The target is the DUF4286 domain-containing protein from Bergeyella zoohelcum.

Target sequence: MAILSVSFHATPEKIEDWKVYLQGSVMPWAKNFCGEKRVLLSEIETEVVAEGKNYNLLLFFDNATLRNHFFDEKIALLIKDITATFGNEVMVFPSKLNQI

Starting minibinder sequence: NDDELDEEELILIIAIAIEFVADAFSFFFSVFRRKNGKIDDDDMREIVREFEKIKRRFLRKNRGNGKFGKRLKKLLKELAEELLKQFFAMIKAN

Here is the predicted structure of the unmutated complex.
Amino acid sequence: MAILSVSFHATPEKIEDWKVYLQGSVMPWAKNFCGEKRVLLSEIETEVVAEGKNYNLLLFFDNATLRNHFFDEKIALLIKDITATFGNEVMVFPSKLNQI
Amino acid sequence: NDDELDEEELILIIAIAIEFVADAFSFFFSVFRRKNGKIDDDDMREIVREFEKIKRRFLRKNRGNGKFGKRLKKLLKELAEELLKQFFAMIKAN
Repeated sequence: MAILSVSFHATPEKIEDWKVYLQGSVMPWAKNFCGEKRVLLSEIETEVVAEGKNYNLLLFFDNATLRNHFFDEKIALLIKDITATFGNEVMVFPSKLNQI
Repeated sequence: NDDELDEEELILIIAIAIEFVADAFSFFFSVFRRKNGKIDDDDMREIVREFEKIKRRFLRKNRGNGKFGKRLKKLLKELAEELLKQFFAMIKAN
């Protein structure tokens, strides 16, 4: 099993638009590729006094080969679409998590 | 083989990493907005020091000894370096 973690931060000005995009576009897209039981979306509580909101998307893959292909081909497109829609108002940080 | 994390430890490390990244985002945006995006070299050095404090807090909060602690420390160090790299690249593009 291999894991892809995608963290997001949306500014206060765009958080409502981001929530719509996240639920209306990102989640159906992720579920279509990974399957509904292999996608976990969370809103993240932070101890730092924060403007905006933090979210995390966990994607589970059978193996690292499938995860790496998805990372190389699909995450880049997701980041491009988010940047085109939200500019700097949403930050995206994908990371590959390995069981070692 | 003795260094492999079990499933519960892996899930916990992932959760800690996710929370760490969220705290880092919140801290960075608070500084960026307070400075109106005008981040100088002294600010960058302060950001590096504050990320280190955030990382240390997560290590203490999540009591990691042995292989779990070693893996958590390595992971948070790598995440902090990559996060700082991305933040500073964004600042320079402004």

All structures and binding changes described here are computational predictions, not experimental observations.

The first candidate carried the binder mutations Phe27Pro + Arg33Tyr, and predicted binding was weaker. In helix 1, Phe27 had only grazed the target's Val48, while Arg33 had formed salt bridges with the target's Glu13 and Glu51. The mutant could not be placed with confidence. Proline tends to disrupt a helix and tyrosine lacks arginine's charge, so either could have been responsible. The starting design remained the incumbent.

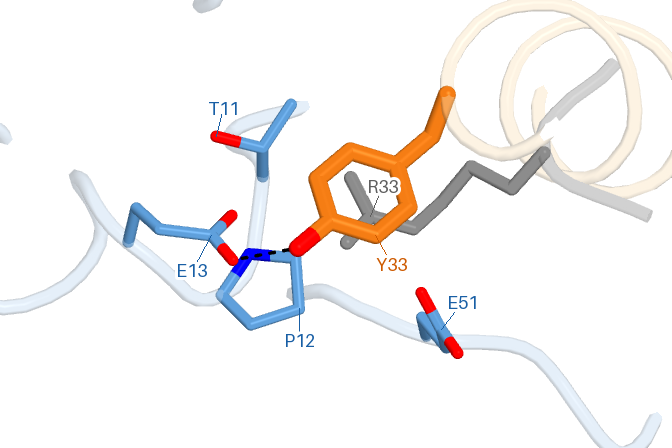
Arg33Tyr is shown near target Thr11, Pro12, Glu13 and Glu51, with the old side chain gray, the new one orange and the target's residues blue. In every panel, a dashed line is a polar contact in that particular model; some don't hold up in repeat predictions, and the text doesn't count them.

With Glu19Val, the modelled interface improved. Glu19, in helix 1, had lain close to the like charge of target Glu47, whereas valine lightly touched target Ile44 and Glu45. Since the new contacts were marginal and binder Leu10 lost its packing against target Gln99, relief of repulsion was the likeliest explanation. This candidate became the incumbent.

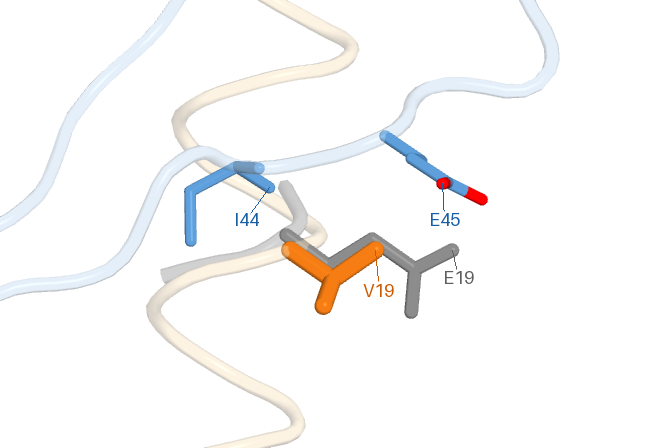
Glu19Val is shown with target Ile44 and Glu45.

Ser26Asp + Leu83Tyr made predicted binding much weaker and was discarded. Ser26, in helix 1, had rested against target Val48 and hydrogen-bonded to target Asn54; Leu83, in helix 3, had packed against target Phe93. No reliable binding arrangement emerged for the mutant. A charge may have been poorly tolerated in the serine's place, or tyrosine may have been too bulky or polar, but the two effects could not be separated.

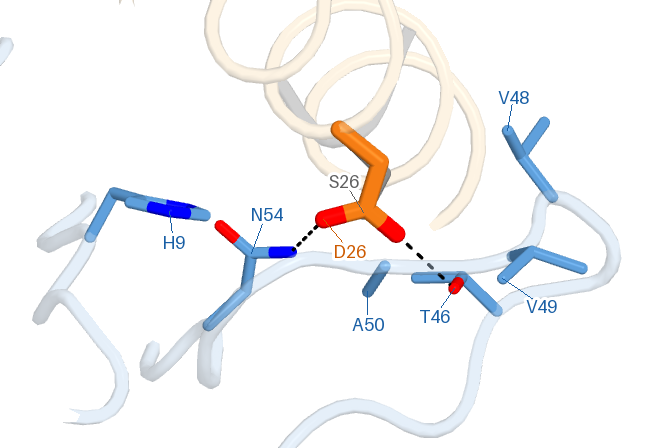
Ser26Asp is shown among target His9, Thr46, Val48, Val49, Ala50 and Asn54.

Phe28Tyr was predicted to be deleterious and was not retained. Both rings lay against target Met91 from helix 1, but the added hydroxyl found no hydrogen-bonding partner on the target, and binder Phe87 lost its own contact with Met91. The polar group may have unsettled the hydrophobic cluster around this methionine.

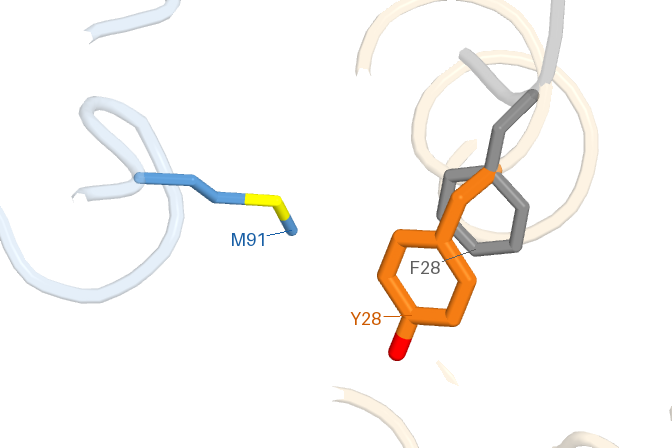
Phe28Tyr is shown beside target Met91.

Predicted binding was stronger with Glu78Gln + Gln86His, both in helix 3. Glu78 had made no persistent contact, but the neutral glutamine hydrogen-bonded to the backbone of target Lys96. His86 preserved the interactions of Gln86, bonding to the backbone of target Val92 and packing against target Phe93. Elsewhere, binder Glu82 gained a hydrogen bond to target Ser95, binder Asn94 gained one to target Asn88, and binder Arg33 exchanged target Glu51 for Glu89. Better polar pairing along the target's strand plausibly helped, although neither mutation could be credited alone. Both entered the incumbent.

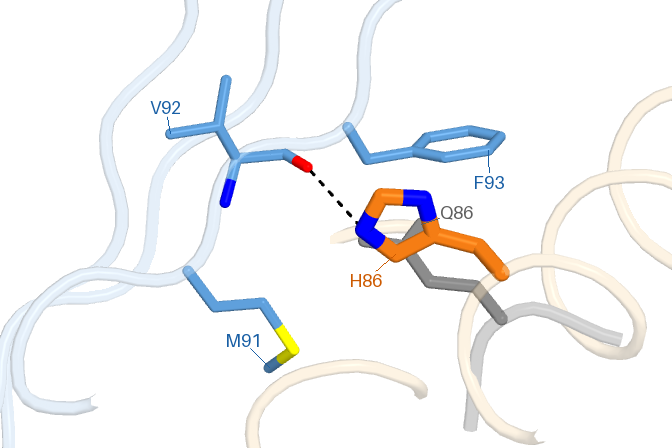
Gln86His is shown with target Met91, Val92 and Phe93.

The modelled interface deteriorated with Ile18Leu + Asp23Val in helix 1. Ile18 had contacted target Ile44, Asn56 and Leu58; leucine, which branches farther from the backbone, no longer reached Ile44. Val23 packed against target Thr46 and Val48 and removed a like charge near target Glu47, but gave up the aspartate's hydrogen bond to the Glu47 backbone. Binder Arg33 also lost its salt bridge to target Glu89. These losses apparently outweighed any relief of repulsion, and the pair was rejected.

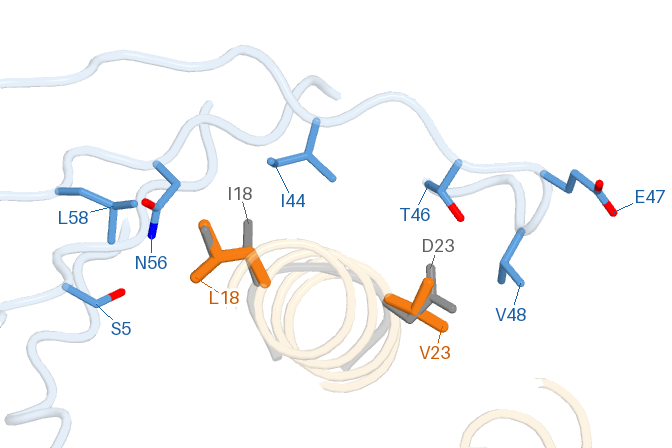
Ile18Leu + Asp23Val is shown with target Ser5, Ile44, Thr46, Glu47, Val48, Asn56 and Leu58.

Glu82Thr, in helix 3, was predicted to be strongly deleterious. Threonine still touched target Phe93 but lacked the glutamate's hydrogen bond to target Ser95, presumably being too short to reach it. Binder Phe28 also lost contact with target Met91, and binder Asn94 with target Asn88, although binder Arg33 regained target Glu51. Threonine's modest helix propensity may have added to the cost. The incumbent kept Glu82.

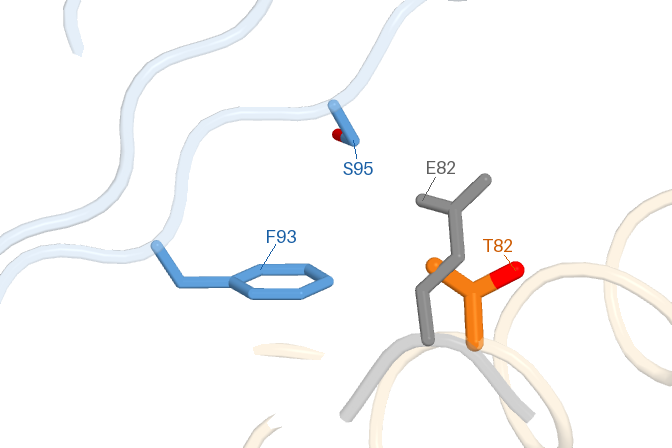
Glu82Thr is shown with target Phe93 and Ser95.

Leu79Tyr gave weaker predicted binding and was set aside. Leucine had packed against target Phe93 from helix 3; tyrosine kept that contact and also touched and hydrogen-bonded to target Ser95. However, binder Glu82 lost its bond to the same serine, and binder Arg33 switched from target Glu89 to Glu51. The new hydrogen bond thus seemed to replace an existing one while requiring room for a larger ring.

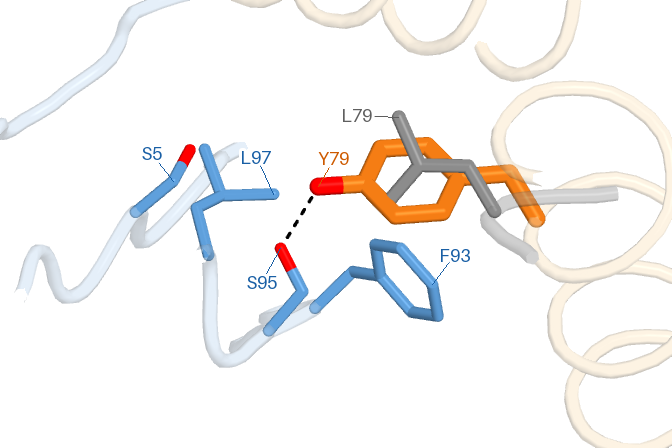
Leu79Tyr is shown with target Ser5, Phe93, Ser95 and Leu97.

Phe25Met improved the modelled interface and was carried forward. From helix 1, methionine contacted the same target strand residues as phenylalanine had: Ser7, Phe8, His9, Met91 and Phe93. The contacts therefore did not explain the gain, though a flexible hydrophobic chain may have fitted this surface more comfortably than a rigid ring.

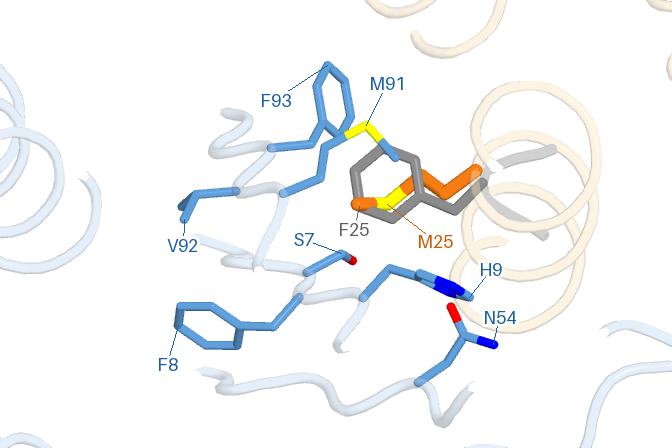
Phe25Met is shown among target Ser7, Phe8, His9, Asn54, Met91, Val92 and Phe93.

Ile18Tyr weakened predicted binding, leaving the incumbent unchanged. Tyrosine hydrogen-bonded to target Ser5 and Ser95 and packed against Ser5, Asn56 and Leu97, but abandoned the isoleucine's contacts with target Ile44 and Leu58. The bonds from binder Glu82 to target Ser95 and from binder Asn94 to target Asn88 also disappeared. Like leucine before it, tyrosine missed Ile44, suggesting that isoleucine's shape suited this hydrophobic patch.

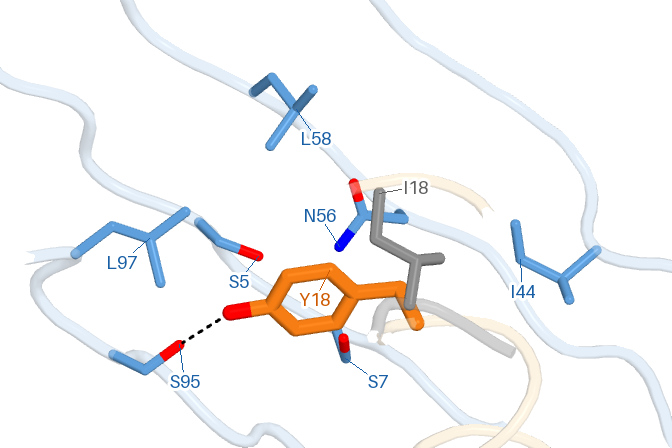
Ile18Tyr is shown among target Ser5, Ser7, Ile44, Asn56, Leu58, Ser95 and Leu97.

Val21Glu, in helix 1, was predicted to be deleterious and was dropped. Glutamate retained the valine's contact with target Phe93 and added hydrogen bonds to target Ser7 and Ser95, while binder Glu82 again lost its bond to Ser95. The new bonds probably did not repay the cost of stripping water from a carboxylate and placing it near another.

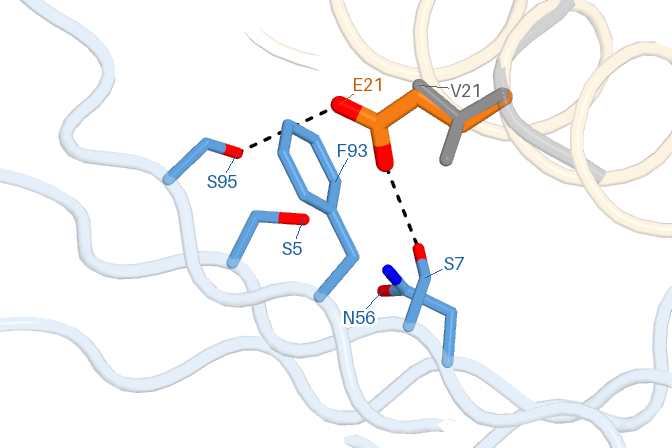
Val21Glu is shown with target Ser5, Ser7, Asn56, Phe93 and Ser95.

Leu79Tyr was tried again, now alongside Met25, and the modelled interface deteriorated. Leucine had only brushed target Phe93, Ser95 and Leu97, whereas tyrosine packed against them and bonded to Ser95. Binder His86 gained contact with target Met91, but binder Ile14 lost target Leu58, and the bond from binder Glu82 to Ser95 broke once more. Closer packing at one position seemed to come at its neighbours' expense, and Leu79 stayed.

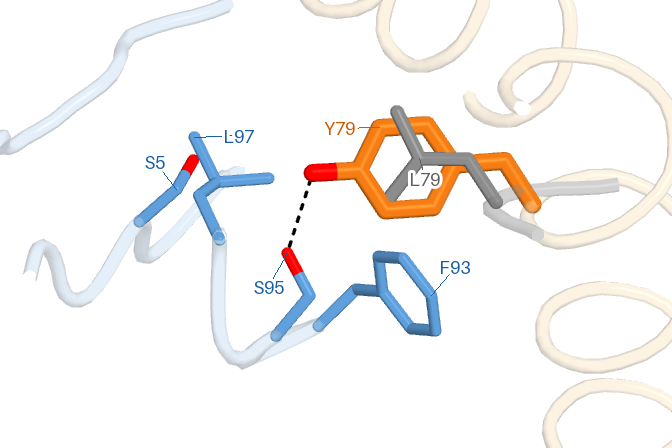
Leu79Tyr is shown beside target Ser5, Phe93, Ser95 and Leu97.

Leu83Phe was predicted to be roughly neutral and was not adopted. Either side chain packed against target Phe93. Binder Phe32 gained contact with target Met91 and binder Phe87 with Phe93, while binder Asn94 lost its bond to target Asn88. The position evidently had room for an aromatic ring but drew no net benefit from it.

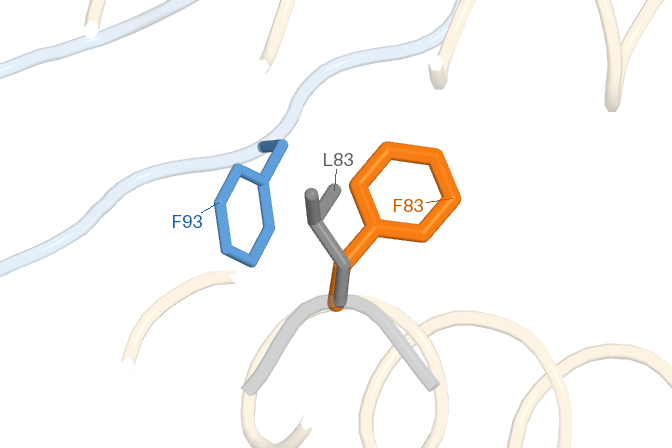
Leu83Phe is shown with target Phe93.

Leu10Met left predicted binding essentially unchanged, so the incumbent stood. Leu10, early in helix 1, had rested against the target's terminal Ile100, whereas methionine made no lasting contact. This peripheral interaction appeared to contribute little.

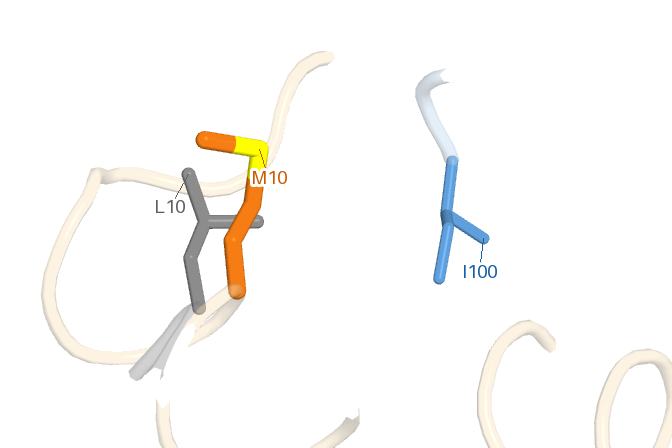
Leu10Met is shown near target Ile100.

Leu10Thr + Phe29Met was predicted to be beneficial and became the incumbent. Thr10, like methionine at that position, gave up the contact with target Ile100. Farther along helix 1, Met29 retained the phenylalanine's packing against target His9 and Met91 but not Thr11. Binder Arg33 regained its salt bridge to target Glu51, and binder His86 gained contact with Met91. A slimmer residue at position 29 may have let its neighbours settle, though a contribution from Thr10 could not be excluded.

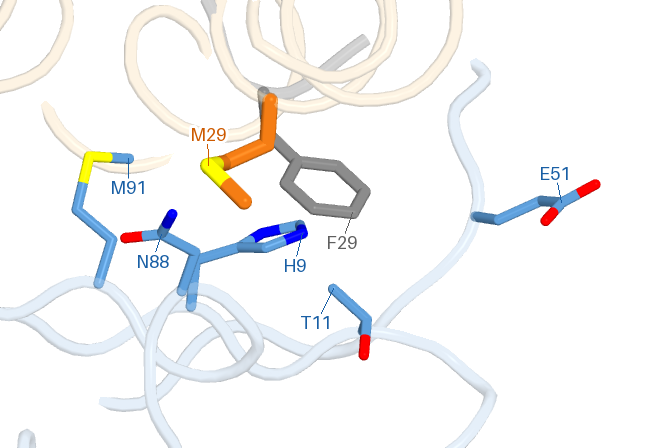
Phe29Met is shown with target His9, Thr11, Glu51, Asn88 and Met91.

With Glu82Ala + Phe87Lys in helix 3, predicted binding was weaker. Alanine, like threonine earlier, touched target Phe93 without bonding to target Ser95. Lysine still contacted target Met91, as Phe87 had, but brought a charge to a hydrophobic cluster, and binder His86 and Met90 both lost contact with that methionine. Binder Asp23 no longer lay close to the charge of target Glu47, but this apparently did not compensate. Either mutation could have caused the decline, and neither was kept.

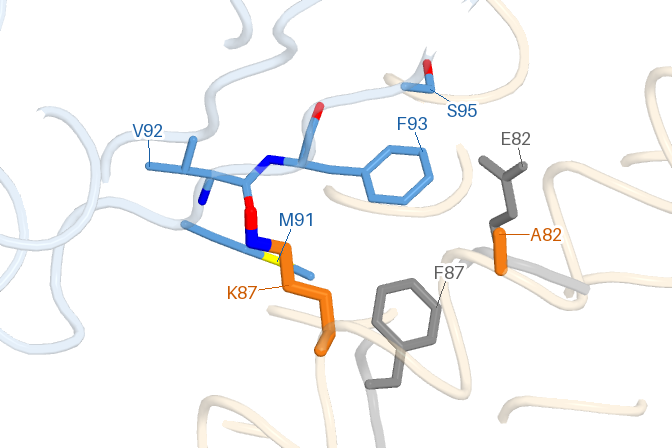
Phe87Lys + Glu82Ala is shown with target Met91, Val92, Phe93 and Ser95.

The best design overall therefore carried Leu10Thr + Glu19Val + Phe25Met + Phe29Met + Glu78Gln + Gln86His. Its interface was modelled with confidence, and its predicted binding was much stronger than that of the starting design.

Final sequence: NDDELDEEETILIIAIAIVFVADAMSFFMSVFRRKNGKIDDDDMREIVREFEKIKRRFLRKNRGNGKFGKRLKKLLKQLAEELLKHFFAMIKAN

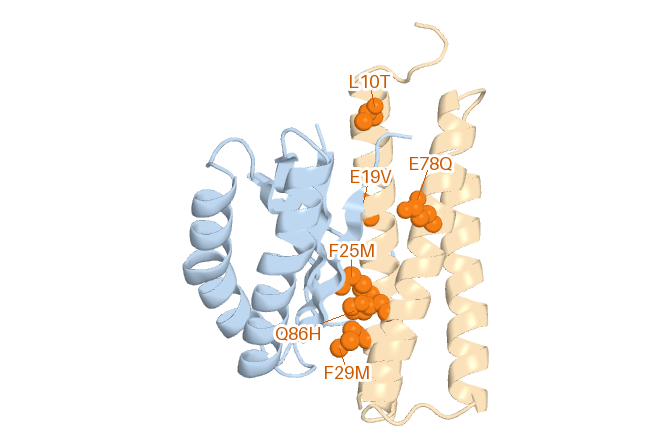
The final complex is shown with the target pale blue, the binder pale orange and the side chains that differ from the start as orange spheres.

Taken together, the predictions favored a binder that covered the target's strands with well-fitted hydrophobic side chains from helices 1 and 3. Binder Ile14, Ile18 and Ala22 covered the patch formed by target Ile44, Leu58 and Leu97, with isoleucine preferred at position 18. Around target His9, Met91 and Phe93, the favored binder residues were a small nonpolar Val21, a flexible Met25, Phe28 without a hydroxyl, and leucine or phenylalanine at 83. Met29 and Phe87 completed this cluster, although neither was tested alone.

The favored polar contacts were specific. Binder Glu82 reached target Ser95, and every candidate that lost this bond had weaker predicted binding. Binder His86 and Asp23 bonded to the target backbone at Val92 and Glu47, and the small binder Ser26 bonded to target His9 and Asn54. The target's acidic loops were met by positive charges, with binder Arg33 facing Glu13 and Glu51, and binder Arg57 and Lys61 facing Glu47.

The predictions disfavored glutamate at binder position 19, next to target Glu47, and shorter side chains at 82. They also disfavored tyrosine at 18 or 79 and glutamate at 21, each of which gained a hydrogen bond to target Ser95 only as binder Glu82 lost its own.